The antibody Fv in this study covers a surface of MlpB, a protein from Weeksellaceae, that is built from loops, helices and strands. The heavy chain lies over largely polar loops and reaches an acidic and a basic side chain, while the light chain rests on a more hydrophobic patch centred on a strand.

Target sequence: MDTVWTLVCCRTGHTTQIGELVPSDEVCMVNDAYIDKKQFEVKFDGKTYYGCCEMCKERIPKDATVRMAIDPYSHKQVDKANAVIAVTGNNGEVSYFENKENYAKYVKKQ

Starting Fv sequence: VH: QVQLVQSGAEVRKPGASVKVSCKASGDSFRYFGYSWVRQAPGQGLEWMGGINLYFGTINYAQAFQGRVTITANESTSTAYMELSSLRSEDTAIYYCARGLLTKWLIEYWGAGTLVTVSS VL: DIQMTQSPSTLSASIGDRVTITCRASEGIYFDLAWYQQKPGKAPKLLIYKAILLFSGAPSRFSGSGSGTDFTLTISSLQPDDFATYYCQQYNGDTATFGGGTKLEIK

The two are predicted to dock like this:
Amino acid sequence: MDTVWTLVCCRTGHTTQIGELVPSDEVCMVNDAYIDKKQFEVKFDGKTYYGCCEMCKERIPKDATVRMAIDPYSHKQVDKANAVIAVTGNNGEVSYFENKENYAKYVKKQ
Amino acid sequence: QVQLVQSGAEVRKPGASVKVSCKASGDSFRYFGYSWVRQAPGQGLEWMGGINLYFGTINYAQAFQGRVTITANESTSTAYMELSSLRSEDTAIYYCARGLLTKWLIEYWGAGTLVTVSS
Amino acid sequence: DIQMTQSPSTLSASIGDRVTITCRASEGIYFDLAWYQQKPGKAPKLLIYKAILLFSGAPSRFSGSGSGTDFTLTISSLQPDDFATYYCQQYNGDTATFGGGTKLEIK
């Protein structure tokens, strides 16, 4: 079976520029990846997170490691539910910023 | 809970090949990356390569380029590693591991498969 | 491939000690650094990812620091369960690379 072909189709062929802001509901927060389609919503502790699959939905409320990230500009911990999210790497890899100011400073330095 | 079930121990002669399998539990196989890591007796960990089916990525460590082949079958949720032209220094425990889709961070490890290469 | 230099290779310490283990990358890897613990006869397990974030289930006495090329794992007060071998791993590039390991032994 041609699983490589299936992966190409599911990625939609969208080319996202490094530094581009993305909506949180198109990001899998377990994989830290912009998927370019609506992700499953997970509400936990008054906050909203997003995941790509049923196992991701189950994991998010149970595992703080997938809810927290490091702001690459400030080097401080940030909650993914409150983050400004941008593509910062290949294959849709995203980073989480505490605010738009940190995002803007980070993108300028790159 | 994630479980990675590896195939049983193997014995091979120098010059042969070996193929180790790793069956992942659950229904989300294509949304994760799978790595192969080996550990020779008394030695450290050595990342060999990894695969993810969602983006179609396969990458190999430079030391194994040309000798290792990593594949996967989504319908059986199984990853494979084949190492060719075996030498005695390839005697090691070979771990299957699962991590992130976009990077080779490892979150969960299989129990390992002992491969012994002896003349 | 990015090279990881881990030191020391062996470390002797007593229960209650503060212990530090270091890793240096051959090029900048941002925060893409993990720490693993391995006990004899067992598979490794993840302790720290993104250089400083504690993985689920890891004891809070473990902490990570650093970014770029220089990284440190700290155990604030060594416990009997912590005598093991520790590995760093970079996961920034197209490939991953482990450090050589640090065996933590009881003094």

All structures and outcomes here come from computation, and no affinity has been measured. Binder residues carry the prefix H: (heavy) or L: (light), and target residues have none. Numbering runs sequentially along each chain and follows no antibody scheme.

In the starting complex, H:Tyr31, H:Leu101 and H:Thr102 all hydrogen-bond to the target's Asn31. H:Lys103 forms a salt bridge with Glu93, as H:Glu107 does with Arg59. On the light side, L:Phe31, L:Ile52 and L:Leu53 gather around Ile70. This design is the first running best.

Trial 1 makes the edit L:Y30F in CDR-L1, where the tyrosine has no lasting contact with the target. Per the run, removing its hydroxyl appears to boost predicted binding, and the edit is carried forward. The phenylalanine packs against Pro72. A plain ring is cheaper to desolvate than a phenol, which may let it settle more easily on the nonpolar face of the proline.

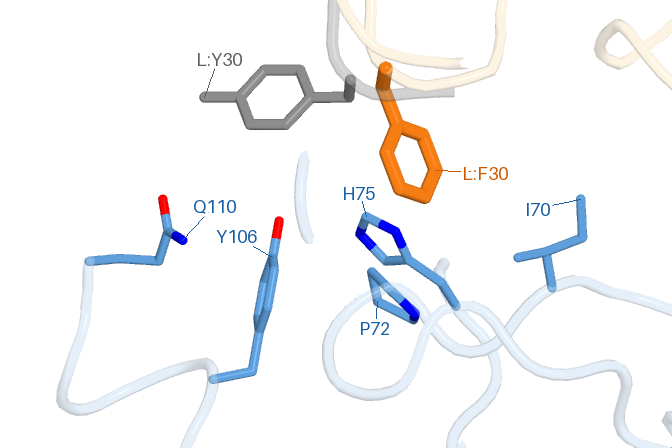
L:Y30F, with the old side chain in gray, the new one in orange, and target residues including Ile70, Pro72 and His75 in blue. Only one of the repeated predictions is pictured each time, with dashes for its possible hydrogen bonds; the discussion ignores those that don't recur across predictions.

Trial 2 makes H:F55H in CDR-H2, replacing a ring that rests on Asn91. From what the model says, the edit likely diminishes binding severely, so the phenylalanine stays. The variant cannot be placed reliably on the target, and its contacts are unknown. Histidine is smaller and more polar, which suggests that this site needs a broad, mostly nonpolar face.

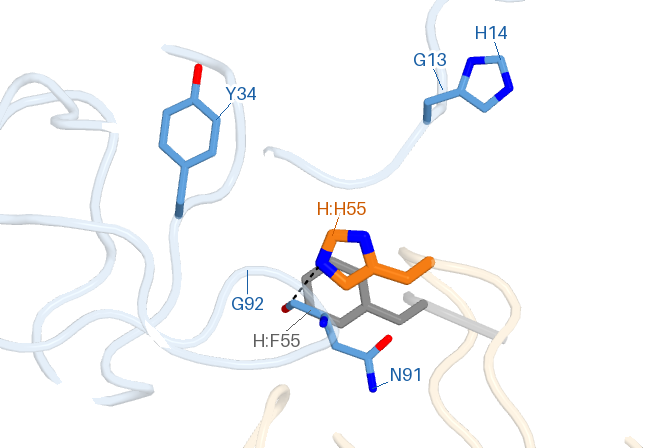
H:F55H near the target's His14, Tyr34 and Asn91.

Trial 3 combines H:D27V + H:F32H in CDR-H1. The aspartate hydrogen-bonds to the backbone of Glu54 and Met55, and the phenylalanine lies against Cys53. Our model suggests that the pair greatly hinders recognition of the target, and it is dropped. No dependable complex emerges. Valine cannot accept hydrogen bonds at the start of the target helix, and histidine is a less hydrophobic partner for cysteine, so either edit could be responsible.

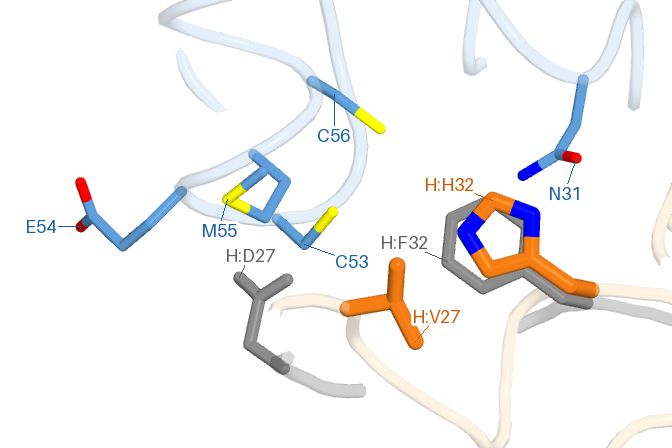
H:D27V + H:F32H beside the target's Cys53, Glu54 and Met55.

Trial 4 brings H:G26S + L:F31W, one in the first CDR of each chain. The glycine only grazes Met55, whereas the phenylalanine sits on Ile70 and His75. The predicted consequence is that binding worsens sharply, and the running best stands. The variant's placement is uncertain. An indole may be too large for the phenylalanine's site, or serine may disfavor a backbone shape that glycine allows.

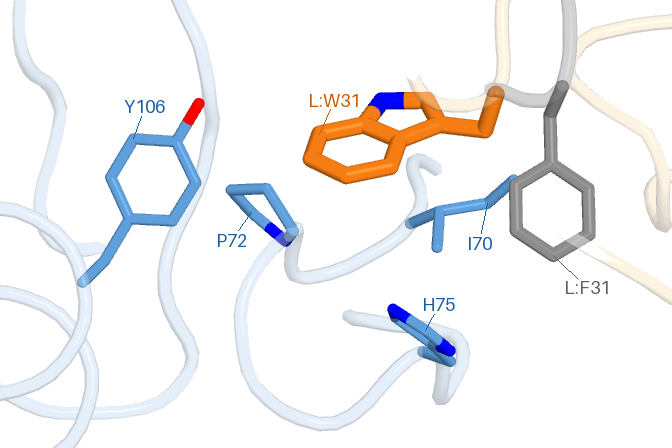
L:F31W with the target's Ile70, Pro72 and His75.

Trial 5 tests H:R30H + H:N52Y. The CDR-H1 arginine lies near the like charge of Arg11, and the CDR-H2 asparagine brushes Asn91. With these edits the complex is predicted to form less readily, and neither is kept. There is no trustworthy geometry to inspect. Easing a repulsion would ordinarily help, so the bulk of the tyrosine may outweigh that gain, or the arginine may have a role its contacts do not show.

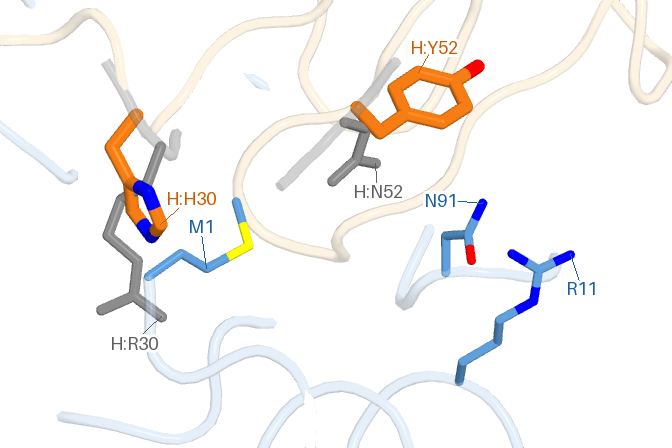
H:R30H + H:N52Y with the target's Met1, Arg11 and Asn91.

Trial 6 joins H:I58P + H:L101G. The isoleucine in CDR-H2 has no persistent target contact, while the leucine in CDR-H3 meets Asn31 through both packing and a backbone hydrogen bond. Per the run, the pair appears to compromise predicted binding badly and is set aside. The model settles on no clear arrangement. Glycine removes the packing side chain and may loosen the loop, and proline could distort CDR-H2 without touching the target.

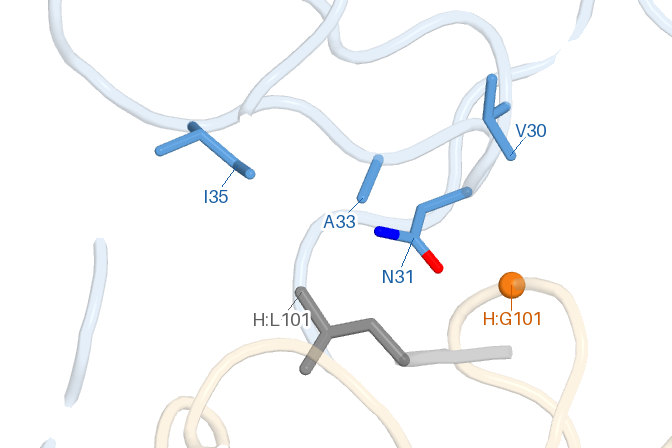
H:L101G, laid onto the earlier design's pose, near the target's Val30, Asn31 and Ala33.

Trial 7 makes H:Y54E + H:T102R. The CDR-H2 tyrosine lies against Arg11 and Ile35, with a backbone hydrogen bond to Arg11. The CDR-H3 threonine hydrogen-bonds to the backbone of Asn31 and fits among Ala33, Asn91 and Glu93. According to the model, binding likely falls steeply, and the running best is unchanged. Although each new charge has an opposite one nearby, no reliable complex results. Arginine may overfill the threonine's niche, or glutamate may be costly to bury beside Ile35.

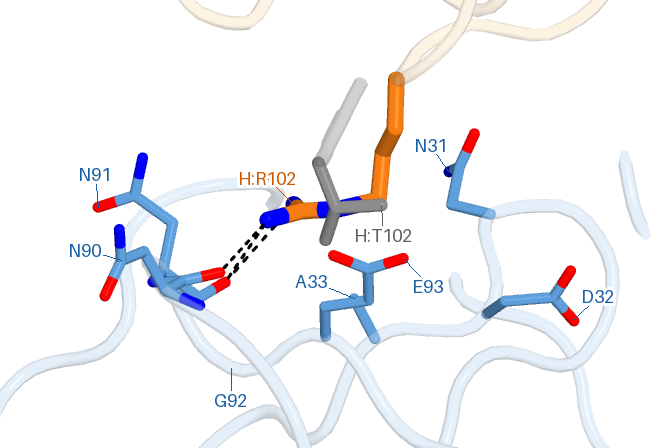
H:T102R among the target's Asn31, Ala33, Asn91 and Glu93.

Trial 8 introduces H:Y31W + H:T57I. Besides its backbone bond to Asn31, the CDR-H1 tyrosine covers Ile35 and Cys52 and hydrogen-bonds to Lys37. The CDR-H2 threonine hydrogen-bonds to Asn91. Our model suggests that the pair leaves recognition about the same, and it is not adopted. The binder shifts on the target. Tryptophan keeps the backbone bond and the packing, loses the bond to Lys37 and reaches Cys53, while isoleucine now packs against Asn91. Added nonpolar contact may roughly repay the lost hydrogen bonds.

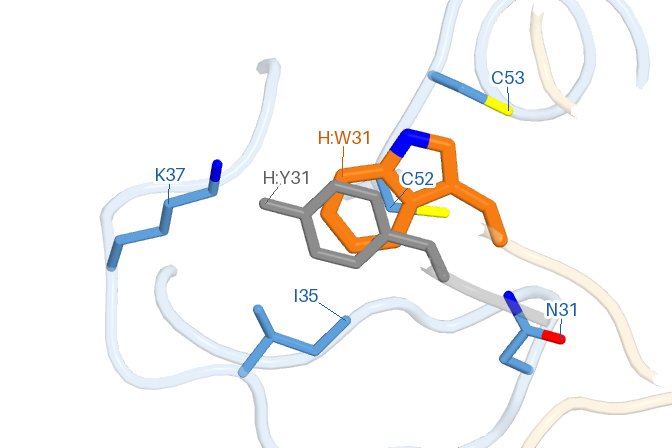
H:Y31W with the target's Asn31, Ile35, Lys37, Cys52 and Cys53.

Trial 9 tests H:Y31N + L:F30Y, changing the same heavy-chain tyrosine and restoring the hydroxyl to the light-chain ring on Pro72. In the prediction, binding worsens, so both edits are discarded. The new contacts cannot be assigned with confidence. The light-chain edit reverses trial 1 and plausibly contributes, and asparagine is probably too short to cover Ile35 and Cys52.

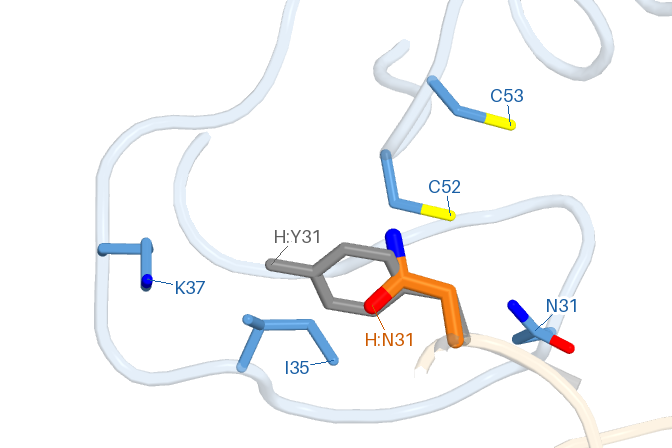
H:Y31N near the target's Ile35, Lys37 and Cys52.

Trial 10 pairs H:Y31F + H:L100P. The first removes the hydroxyl from the tyrosine that bonds to Lys37, and the second replaces a CDR-H3 leucine in glancing contact with Val30 and Asn31. After these edits the complex is expected to form far less readily, and the running best remains. No firm placement is found. Trial 8 suggests that the Lys37 bond can be spared, so a proline that distorts the loop beside H:Leu101 is the likelier cause, though it is not tested alone.

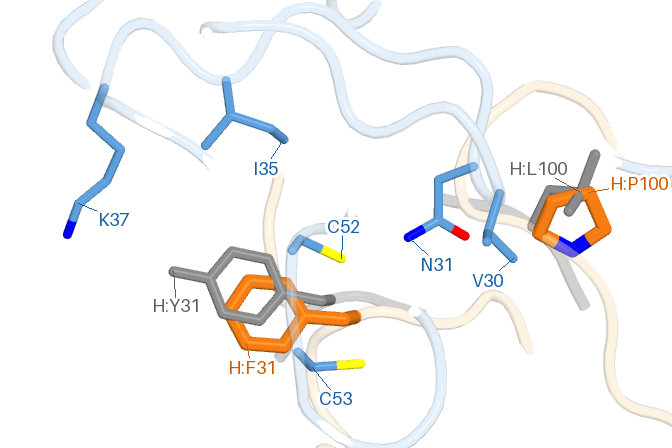
H:Y31F + H:L100P with the target's Val30, Asn31, Ile35 and Lys37.

Trial 11 makes H:S28R in CDR-H1, where the serine sits against Cys53. Per the run, this edit alone appears to compromise predicted binding heavily, and it is rejected. The bound geometry is unresolved, but a long, charged side chain probably cannot fit where serine approaches the target. Repulsion from nearby Lys37 may add to the cost.

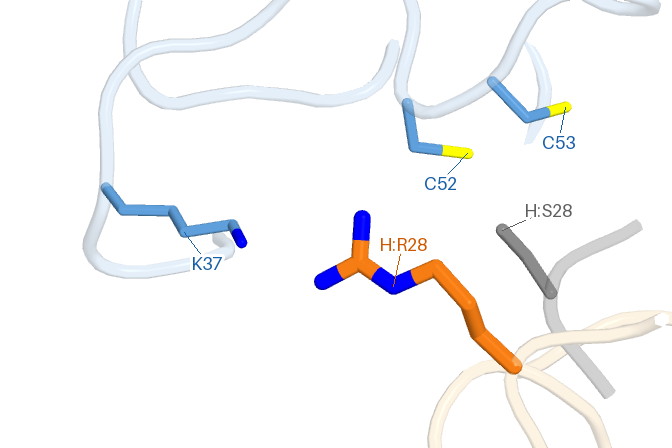
H:S28R beside the target's Lys37, Cys52 and Cys53.

Trial 12 combines H:N52F + H:R98E. The CDR-H2 asparagine lightly touches Asn91, and the CDR-H3 arginine just reaches Met55. From what the model says, the pair likely diminishes binding greatly, and it is not kept. No convincing complex is obtained, and such marginal contacts do not explain the loss. As in trial 5, a ring at H:52 may crowd its loop, or the charge reversal may unsettle the base of CDR-H3.

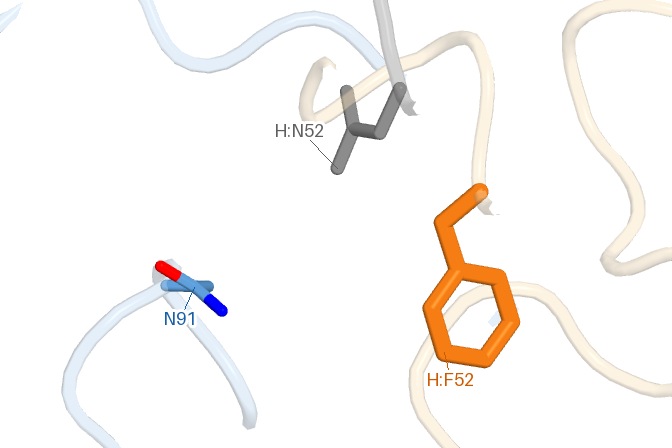
H:N52F next to the target's Asn91.

Trial 13 makes H:Y54M + L:S56Y. The tyrosine is the one lying on Arg11 and Ile35, and the CDR-L2 serine scarcely reaches Asp63. Our model suggests that the pair enhances recognition, and the variant becomes the running best. L:Tyr56 spreads over Lys62 and Asp63, whereas H:Met54 only skims Arg11. The close approach of H:Arg30 to Arg11 also disappears. The gain could come from the new packing, the relieved repulsion or both.

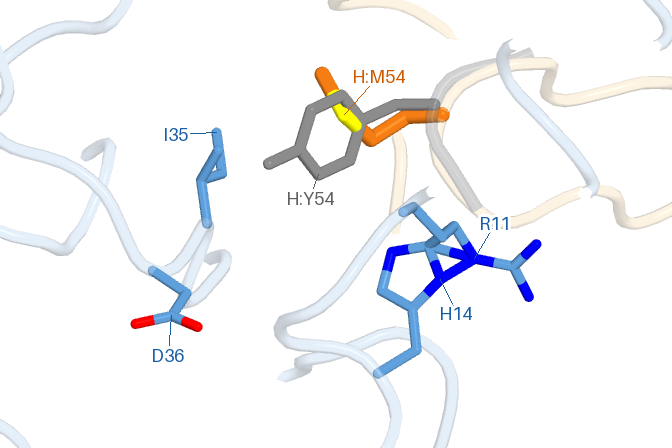
H:Y54M with the target's Arg11, His14 and Ile35.

Trial 14 brings H:F55W + L:L53F. In the running best, the CDR-H2 phenylalanine contacts His14 and Asn91, and the CDR-L2 leucine contacts Thr65. The computed consequence is that binding improves greatly, and both edits are carried forward. The tryptophan rests on Thr12 and Asn91. L:Phe53 keeps Thr65 and extends across Met68, Ala69, Ile70 and Gln77. Fuller coverage of this largely nonpolar patch is a plausible reason, although the indole may contribute too and the trial cannot apportion the gain.

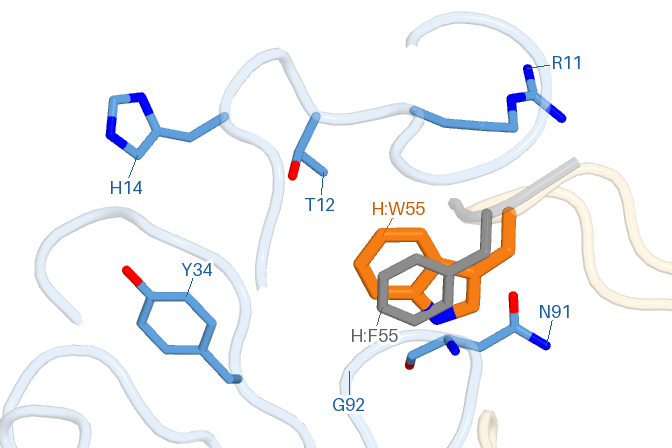
H:F55W near the target's Thr12, His14 and Asn91.

Trial 15 makes L:F30I, replacing a ring that now touches both Pro72 and His75. With this edit the complex is predicted to form less readily, so phenylalanine is retained. Isoleucine finds no lasting contact, and elsewhere H:Thr102 loses its hydrogen bond to the backbone of Asn31. The shorter, branched side chain may fail to reach the target and alter how the Fv sits.

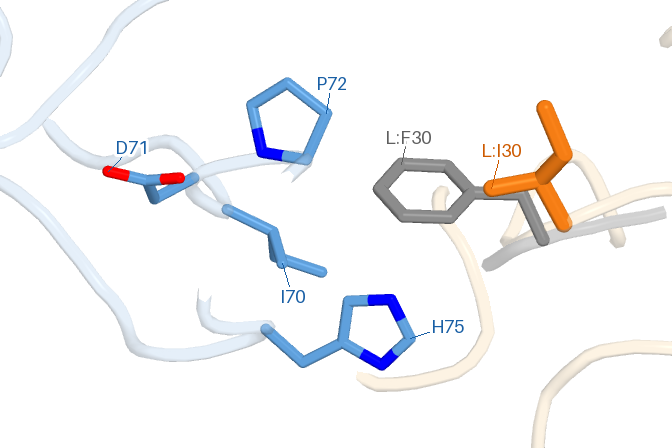
L:F30I with the target's Ile70, Pro72 and His75.

Trial 16 makes L:F30M, replacing the same ring on Pro72 and His75. Per the run, the edit appears roughly neutral for predicted binding, and the running best stays. Methionine also lacks a stable contact, and the same H:Thr102 hydrogen bond is lost, although that threonine gains packing on Asn91. This may compensate, but the contacts do not fully explain why methionine fares better than isoleucine.

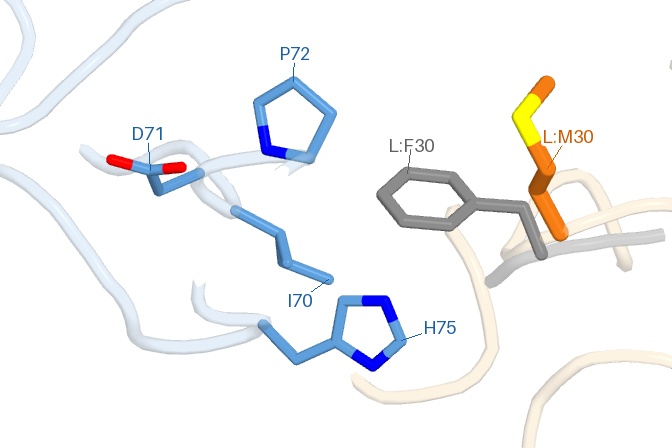
L:F30M with the target's Ile70, Pro72 and His75.

The best design overall is that of trial 14, which carries H:Y54M + H:F55W + L:Y30F + L:L53F + L:S56Y. It is predicted to bind far better than the starting Fv, and its interface is modelled with confidence.

Final sequence: VH: QVQLVQSGAEVRKPGASVKVSCKASGDSFRYFGYSWVRQAPGQGLEWMGGINLMWGTINYAQAFQGRVTITANESTSTAYMELSSLRSEDTAIYYCARGLLTKWLIEYWGAGTLVTVSS VL: DIQMTQSPSTLSASIGDRVTITCRASEGIFFDLAWYQQKPGKAPKLLIYKAIFLFYGAPSRFSGSGSGTDFTLTISSLQPDDFATYYCQQYNGDTATFGGGTKLEIK

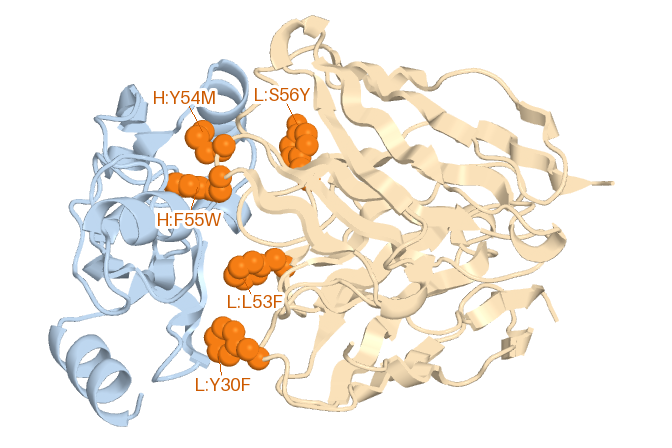
The whole final complex, with MlpB in pale blue, the Fv in pale orange and the side chains that differ from the start as orange spheres.

The predictions favor a binder that preserves the heavy chain's polar anchors. H:Tyr31, H:Leu101 and H:Thr102 converge on Asn31, flanked by salt bridges from H:Lys103 to Glu93 and from H:Glu107 to Arg59, which persist but are never edited. Along Cys52 to Met55, the preferred set is a small residue at H:28, aspartate at H:27 and large aromatic rings at H:31 and H:32. Against Asn91, H:55 suits phenylalanine or tryptophan.

On the light chain, the predictions favor broad aromatic coverage: phenylalanine at L:53 across the Met68 to Ile70 strand, phenylalanine at L:31 on Ile70 and His75, and tyrosine at L:56 over Lys62 and Asp63. The evidence for these three comes from paired edits. At L:30, phenylalanine is favored and methionine does about as well.

The clearest choices to avoid, each tested alone, are arginine at H:28, histidine at H:55, and isoleucine or tyrosine at L:30. Paired trials also warn, less directly, against proline or glycine in the middle of CDR-H3, rings at H:52, tryptophan at L:31, and new charges at closely packed positions, even where an opposite charge lies nearby on the target.